Side-chain replacements in an antibody Fv against an actinomycete sigma subunit

The target was a sequence annotated as RNA polymerase subunit sigma from Actinomycetes, possibly a single domain: MQRIVTLANAERAKAGCSPLRVNSRVQAAAQAHADDMAARNYYDHTSPDGSSAGDRMKRAGYRPGAWGENIHKSPKDPDTAMRDWMKSPGHRANILNCGYKDFGVGVNLSGNGPWWVQNFATKL

The starting binder was this antibody Fv: VH: QVQLVQSGAEVKKPGASVKVSCKASGYDINQGRIHWVRQAPGQGLEWMGYIFPRFGKTKYNEKFRGKATMTSDTSASTAYMELSSLRSDDTAVYYCARPSESSLGLFYWGQGTTVTVSS VL: DIVMTQSPSTLSASVGDRVTITCKASQDILPKFAWYQQKPGKAPKLLISDANILQSGVPSRFSGSGSGTEFTLTISSLQPDDFATYFCQQYLSVPYTFGQGTKLEIK

Here is the predicted structure of the unmutated complex.
Amino acid sequence: MQRIVTLANAERAKAGCSPLRVNSRVQAAAQAHADDMAARNYYDHTSPDGSSAGDRMKRAGYRPGAWGENIHKSPKDPDTAMRDWMKSPGHRANILNCGYKDFGVGVNLSGNGPWWVQNFATKL
Amino acid sequence: QVQLVQSGAEVKKPGASVKVSCKASGYDINQGRIHWVRQAPGQGLEWMGYIFPRFGKTKYNEKFRGKATMTSDTSASTAYMELSSLRSDDTAVYYCARPSESSLGLFYWGQGTTVTVSS
Amino acid sequence: DIVMTQSPSTLSASVGDRVTITCKASQDILPKFAWYQQKPGKAPKLLISDANILQSGVPSRFSGSGSGTEFTLTISSLQPDDFATYFCQQYLSVPYTFGQGTKLEIK
């Protein structure tokens, strides 16, 4: 988790963005989604009940304005997960969106994964 | 590489039904939702709903409730959308689509299936 | 349902022009909002997600902006390949809804 925060903020610094701040509510939402995807073996931004990342953040007690989510499956370590995200234009755009202020990382190392989640947000 | 390949064009008479298929490759269909989108000739796009194959969960746009039925066969990596009691205004191109891993925008699209209902 | 109102319906422009297309949502959509390009006989192509995130394979002359209820797609220097119909979409809540489309015609 800490390594992903460090790597994301290093990339943001190169792009001229302020660093993301870890928010415990946003991180709880990200971790819950990583755990749910692992437990129920699905790979979707939207939970089976229809909840978006924004809904999961609300459930965790955070009121998101703008929000985003990156998911990834299979990388064995945070450096590989970050490298893959930065090679992907859509994932890179979330990381480099200077408008996001709050951040959370979810990691589940279950054998059907690993599962990686980044949640990005700005307070409402 | 993710691909969605749809069944071929259909010509039907009013009152018949049609079942459009959407075969997924390059990923496990059980991983997420497949959406259906309609486009009548010369018209805009309409979201019809989605299915989540692993859980059998569906969500329909109310406009299509009772008209469309979305199912899947996970062993064939295929989603289906069936239209019943066809009328001439059901003539359209029907697309299956899904989002990427970075947003909920519909990034991957099938090539579309033209359904023509002639009266 | 969230109504997406797109303008103009048709836009004529020359190669090299800067063009803008607008889309208005009936409520704040937290910008869960996309732009699509569609050419005749083809499936739509996602250009921009979350109002301003350019998708893989989309030329940098395309950009999106906006928040709240008002959104803009800009093509900075129109190319012949950009002749198409453009649709906006919200995906904040079901039913997901599209604008009616803007047909971009090259003079």

Binder residues carry the label VH or VL, unlabelled residues belong to the target, and numbering runs sequentially along each chain. All structures and outcomes here were computed, so they are plausible predictions that no measurement has verified.

The site had three parts. The first two VH binding loops met the stretch from R40 to P48, mostly a loop, with the aromatic rings of Y42 and Y43. The third reached from there to a helix bearing G90 and H91. VL touched that helix and a strand around W67.

The first step combined VH Q31V/S103Y. VH Q31 lay against Y43, their backbones hydrogen bonded, while VH S103 only grazed H45. With these replacements, the predicted interaction was undermined, and the start remained the best design so far. Valine kept the backbone bond but lost the packing, while tyrosine bonded to the G90 backbone. The loss may have outweighed the gain, though neither replacement was tried alone.

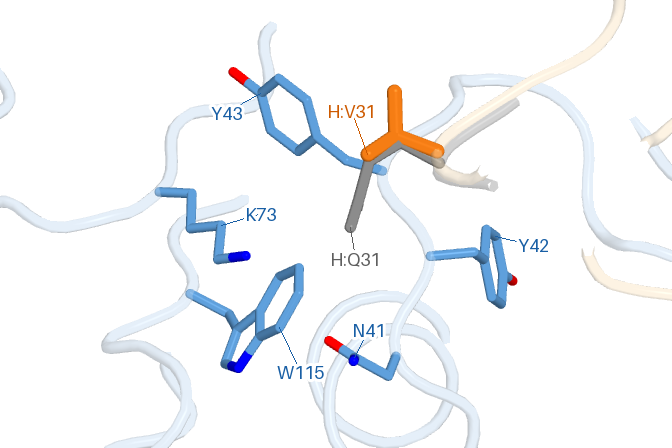
VH Q31V near Y42, Y43 and K73, with the old side chain gray, the new one orange and target residues blue. Dashes in these pictures mark polar contacts in a single prediction; the description keeps to bonds found in a majority of the models.

Next came VH S102D, where serine had rested against G90 and H91. This variant was predicted to gain a great deal of affinity and was carried forward. Aspartate kept those contacts and added hydrogen bonds to S88 and the G90 backbone. A carboxylate suits the exposed amides at the beginning of a helix, which probably explained the gain.

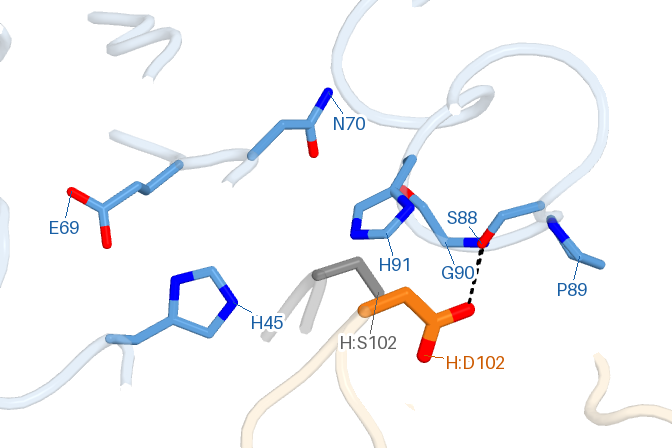
VH S102D beside S88, G90 and H91.

VH F55I replaced a ring that touched R40, Y42 and P48. As a variant of the best design so far, it was modelled as a far weaker binder and set aside. Isoleucine no longer reached R40, and neighbouring VH R54 lost its bond to the N41 backbone. The broad ring apparently spanned this surface as a short, branched chain could not.

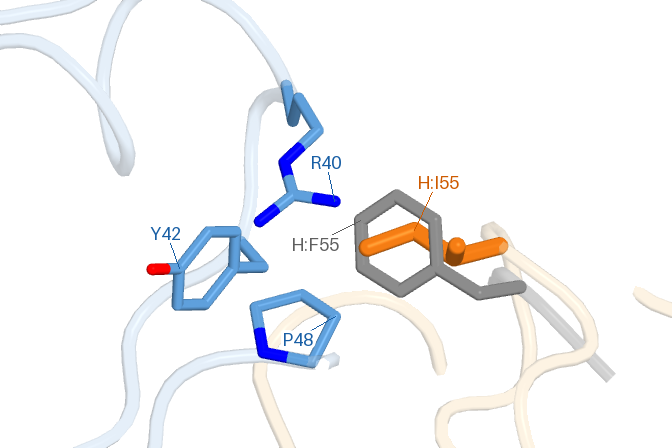
VH F55I with R40, Y42 and P48.

VH Q31M came with VL I53V. By then the glutamine held only its backbone bond to Y43, and the isoleucine touched P89 and A93. Due to this pair, the computed interaction was reinforced, and both were kept. Methionine retained the bond and lay along Y42, Y43 and K73, while valine touched only P89. A flexible, nonpolar chain against the tyrosines was a plausible reason, but the credit belonged to the pair.

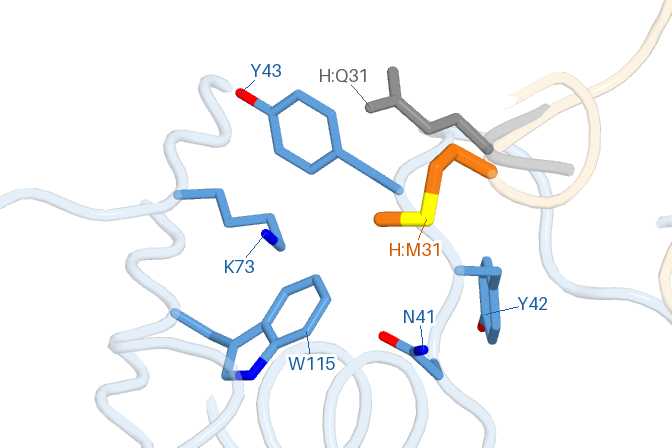
VH Q31M among Y42, Y43 and K73.

VH F55Y/VL V53D altered the ring over R40, Y42 and P48 and the valine on P89. The variant was expected to lose much of its affinity and was dropped. It could not be placed reliably on the target, so no contacts explained the result. Either the added hydroxyl or a charge against nonpolar proline could have been costly.

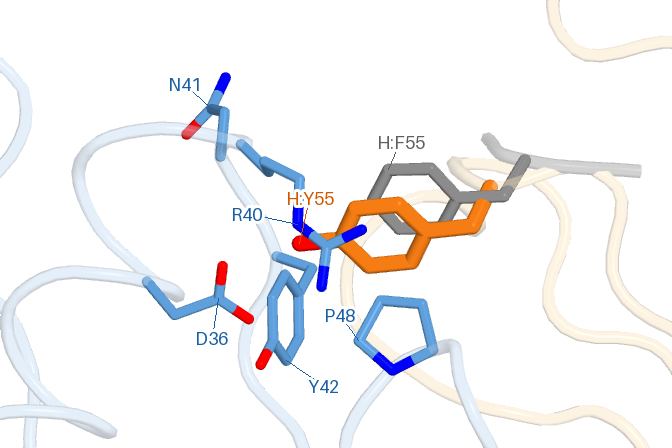
VH F55Y near R40, Y42 and P48, with the variant laid onto the earlier design's pose.

VH R54N/E101G followed. The arginine had touched N41 and bonded to its backbone; the glutamate had bonded to Y43, leaned on Y43 and H91, and held H45 and H91 through its own backbone. This variant was a weaker binder in the prediction and was not kept. Asparagine bonded to the R40 backbone instead, and glycine retained only the H45 bond. Lost packing and a looser loop may both have contributed.

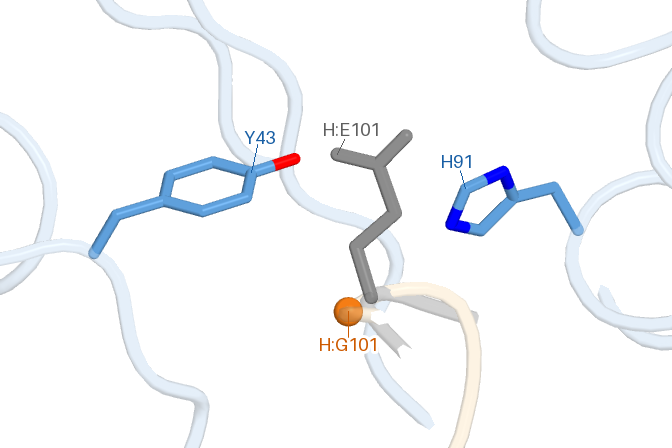
VH E101G beside Y43 and H91.

VL K32M changed a lysine that lay against W67 and hydrogen bonded to its backbone. Due to this replacement, the modelled interaction was undermined, so lysine stayed. Methionine preserved the packing but had no side-chain donor, suggesting that the hydrogen bond mattered.

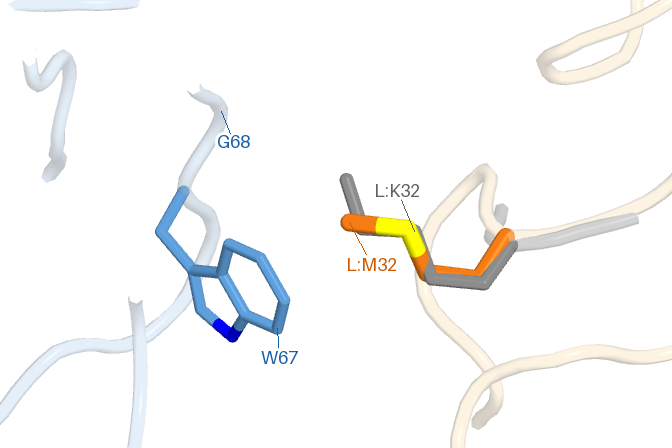
VL K32M with W67 and G68.

VH R33I was paired with VL L54F. The arginine formed a salt bridge with D44 and a hydrogen bond with T46, touching both, while the leucine merely brushed P89. The variant was predicted to keep about the same affinity, and the best design so far stood. Isoleucine retained the position's backbone bond to D44 and its contact with T46; phenylalanine stayed peripheral. The salt bridge looked dispensable, perhaps because pairing charges barely repaid taking them out of water.

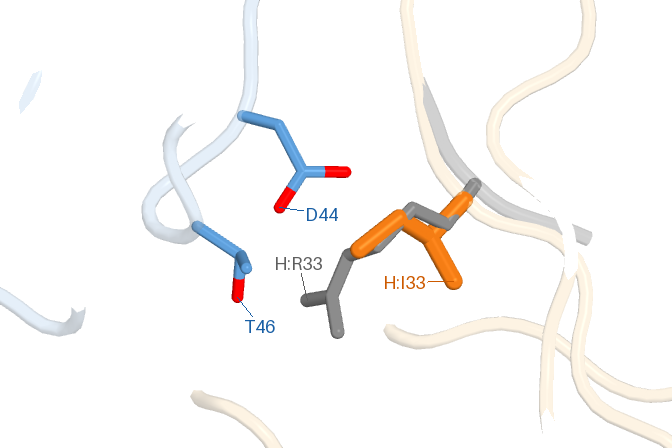
VH R33I beside D44 and T46.

VL L30V/V53W changed a leucine that skimmed G65 and W67, and the valine on P89. The result was computed to be a far weaker binder and was discarded. VL V30 met A66 and W67, while tryptophan settled on G90, where VH D102 lost both its hydrogen bond and its packing. The bulky ring may have crowded the aspartate away.

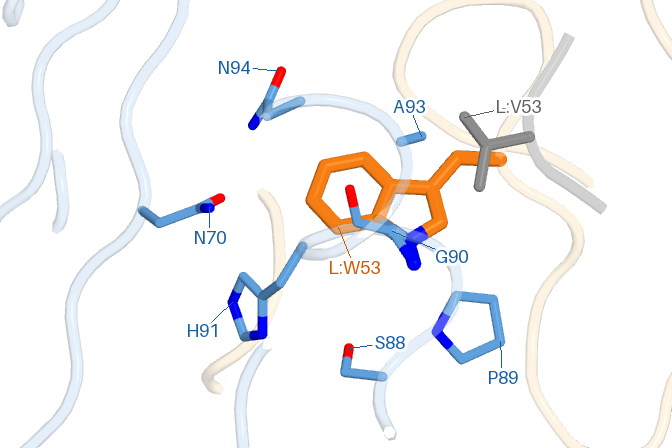
VL V53W near S88, P89, G90 and A93.

In VH F52Y/VL V53L, the original phenylalanine touched Y42, D44 and P48, and the valine touched P89. Due to these replacements, the predicted interaction was severely undermined, and neither was kept. Yet tyrosine held the same contacts and added a bond to the T46 backbone, and leucine reached both P89 and G90. The contacts offered no clear explanation, although crowding near G90 was again possible.

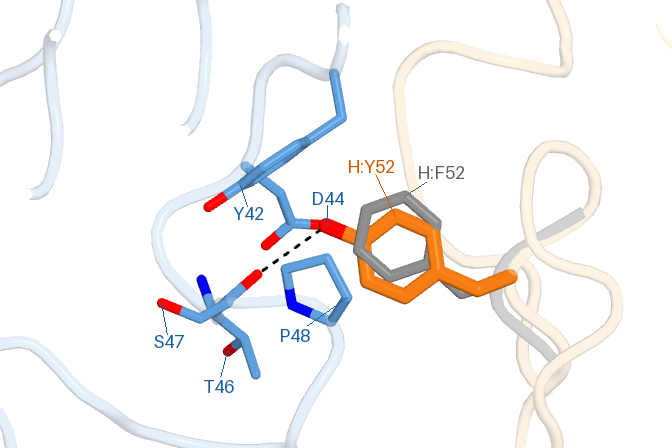
VH F52Y with Y42, D44, T46 and P48.

VH K57L/E101P replaced a lysine at the fringe of P48 and the glutamate engaging Y43, H45 and H91. The variant was expected to retain roughly the same affinity and was not adopted. Leucine rested on P48, while proline gave up the Y43 hydrogen bond and H91 packing but still touched Y43. Unlike glycine, it preserved both backbone bonds to the histidines, perhaps the reason it was tolerated.

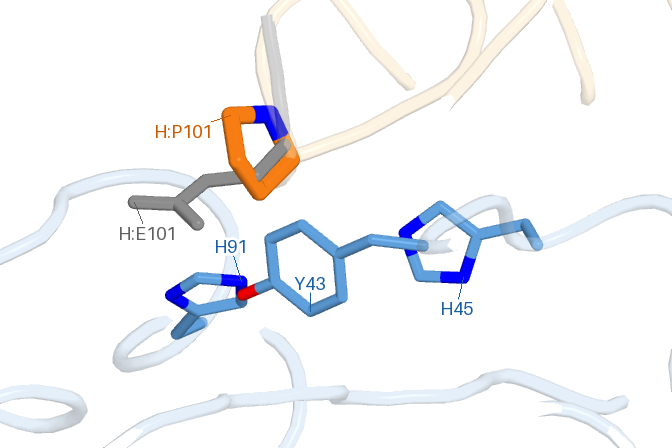
VH E101P among Y43, H45 and H91.

VH R33I was then tried alone, removing the arginine that engaged D44 and T46. It was modelled as an about equally effective binder, and arginine stayed. The backbone bond to D44 and the T46 packing survived again, which supported more directly the idea that the charge added little.

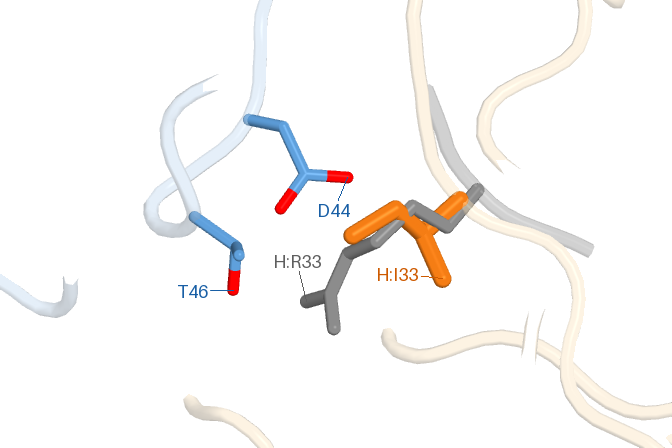
VH R33I with D44 and T46.

VH M31F/R33Y put rings in place of the methionine on Y42, Y43 and K73 and the arginine on D44 and T46. With this pair, the computed interaction was badly undermined, and the variant was dropped. The binder shifted, and neither ring found a lasting contact. Both positions had bonded to the target through their backbones, so there may have been too little room for one or both rings.

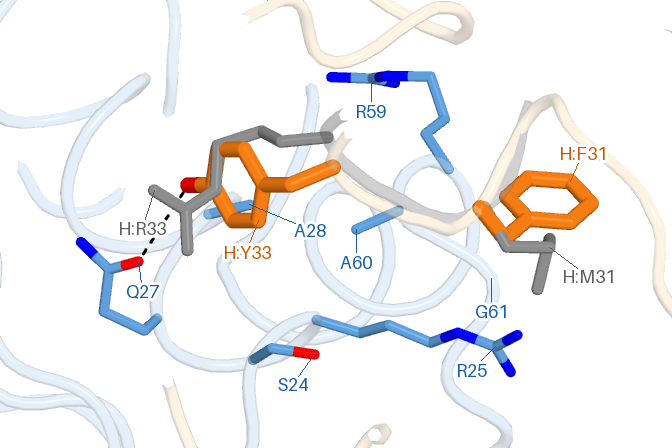
VH M31F/R33Y with R25, Q27, A28 and R59, the earlier binder laid onto the variant's pose.

VH E101P also appeared with VL P31N. The glutamate engaged Y43, H45 and H91, whereas the VL proline had no consistent target contact. This variant was predicted to gain affinity, and both replacements were carried forward. VH P101 kept the Y43 packing and both backbone bonds, VL N31 lightly touched W67 and Y100, and VL L30 settled against A66 and W67. Since VH E101P had only tied with a different partner, an adjusted VL loop may have helped, but VL P31N was never isolated.

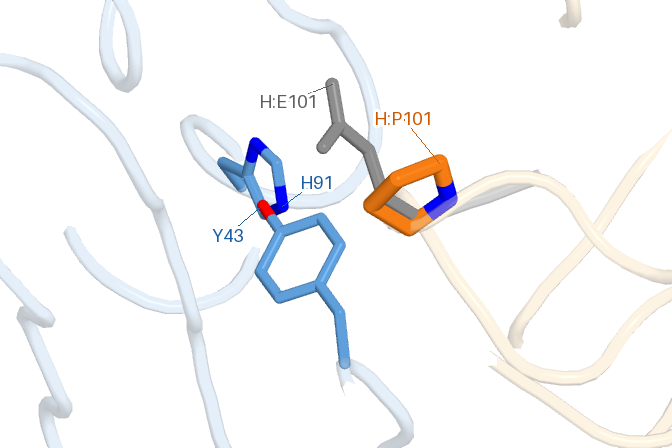
VH E101P beside Y43 and H91.

VL K32I/S56L changed the lysine bonded to the W67 backbone and a serine that scarcely reached P89. Against the best design so far, it was a weaker predicted binder and was set aside. Leucine gained contact with P89 and isoleucine still touched W67, but the hydrogen bond disappeared and VL L30 left A66. As with methionine, the missing donor was a likely cause.

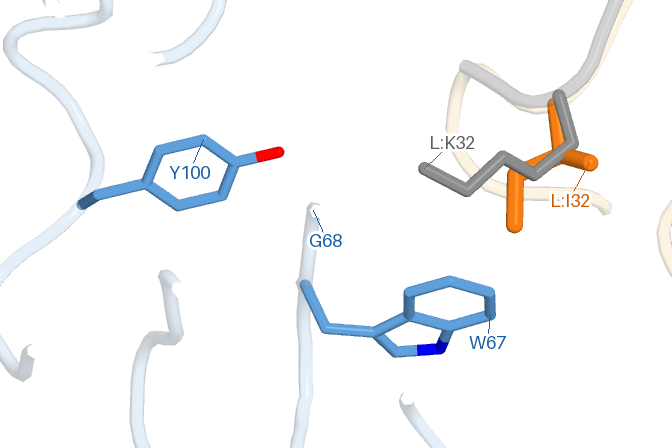
VL K32I near W67, G68 and Y100.

The best design overall carried VH Q31M/E101P/S102D and VL P31N/I53V. It had a confidently modelled interface and was predicted to bind far better than the start.

Its sequence was: VH: QVQLVQSGAEVKKPGASVKVSCKASGYDINMGRIHWVRQAPGQGLEWMGYIFPRFGKTKYNEKFRGKATMTSDTSASTAYMELSSLRSDDTAVYYCARPSPDSLGLFYWGQGTTVTVSS VL: DIVMTQSPSTLSASVGDRVTITCKASQDILNKFAWYQQKPGKAPKLLISDANVLQSGVPSRFSGSGSGTEFTLTISSLQPDDFATYFCQQYLSVPYTFGQGTKLEIK

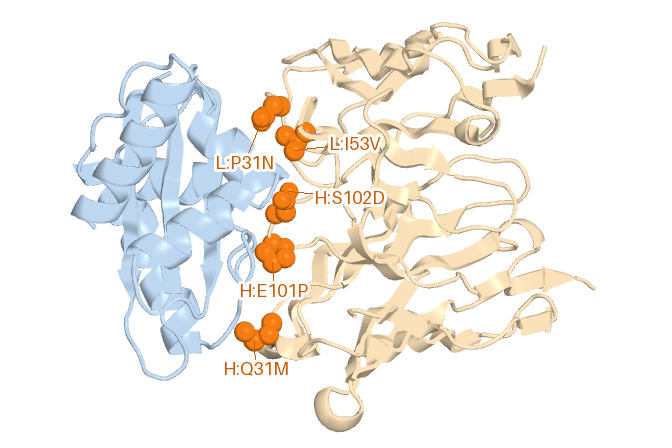
The whole final complex, with the target pale blue, the binder pale orange and side chains that differ from the start as orange spheres.

So what did this target want from a binder? Most clearly, the predictions favored aspartate at VH 102, bonded to S88 and G90. Along the target loop, they favored phenylalanine at VH 55, with VH F52 and VH R54 alongside, and a flexible nonpolar chain at VH 31, though that was judged within a pair. VH 33 and VH 101 seemed to need their backbone bonds and some packing more than their charges: arginine or isoleucine served at the first, glutamate or proline at the second. In VL, they favored a lysine donor at 32 for the W67 backbone and a small nonpolar residue at 53 against P89.

The predictions argued against removing the ring at VH 55 or the donor at VL 32. Less certainly, because these came in pairs, they also disfavored bulk or negative charge at VL 53, tyrosine at VH 52 or VH 55, glycine at VH 101, and rings at VH 31 and VH 33 together.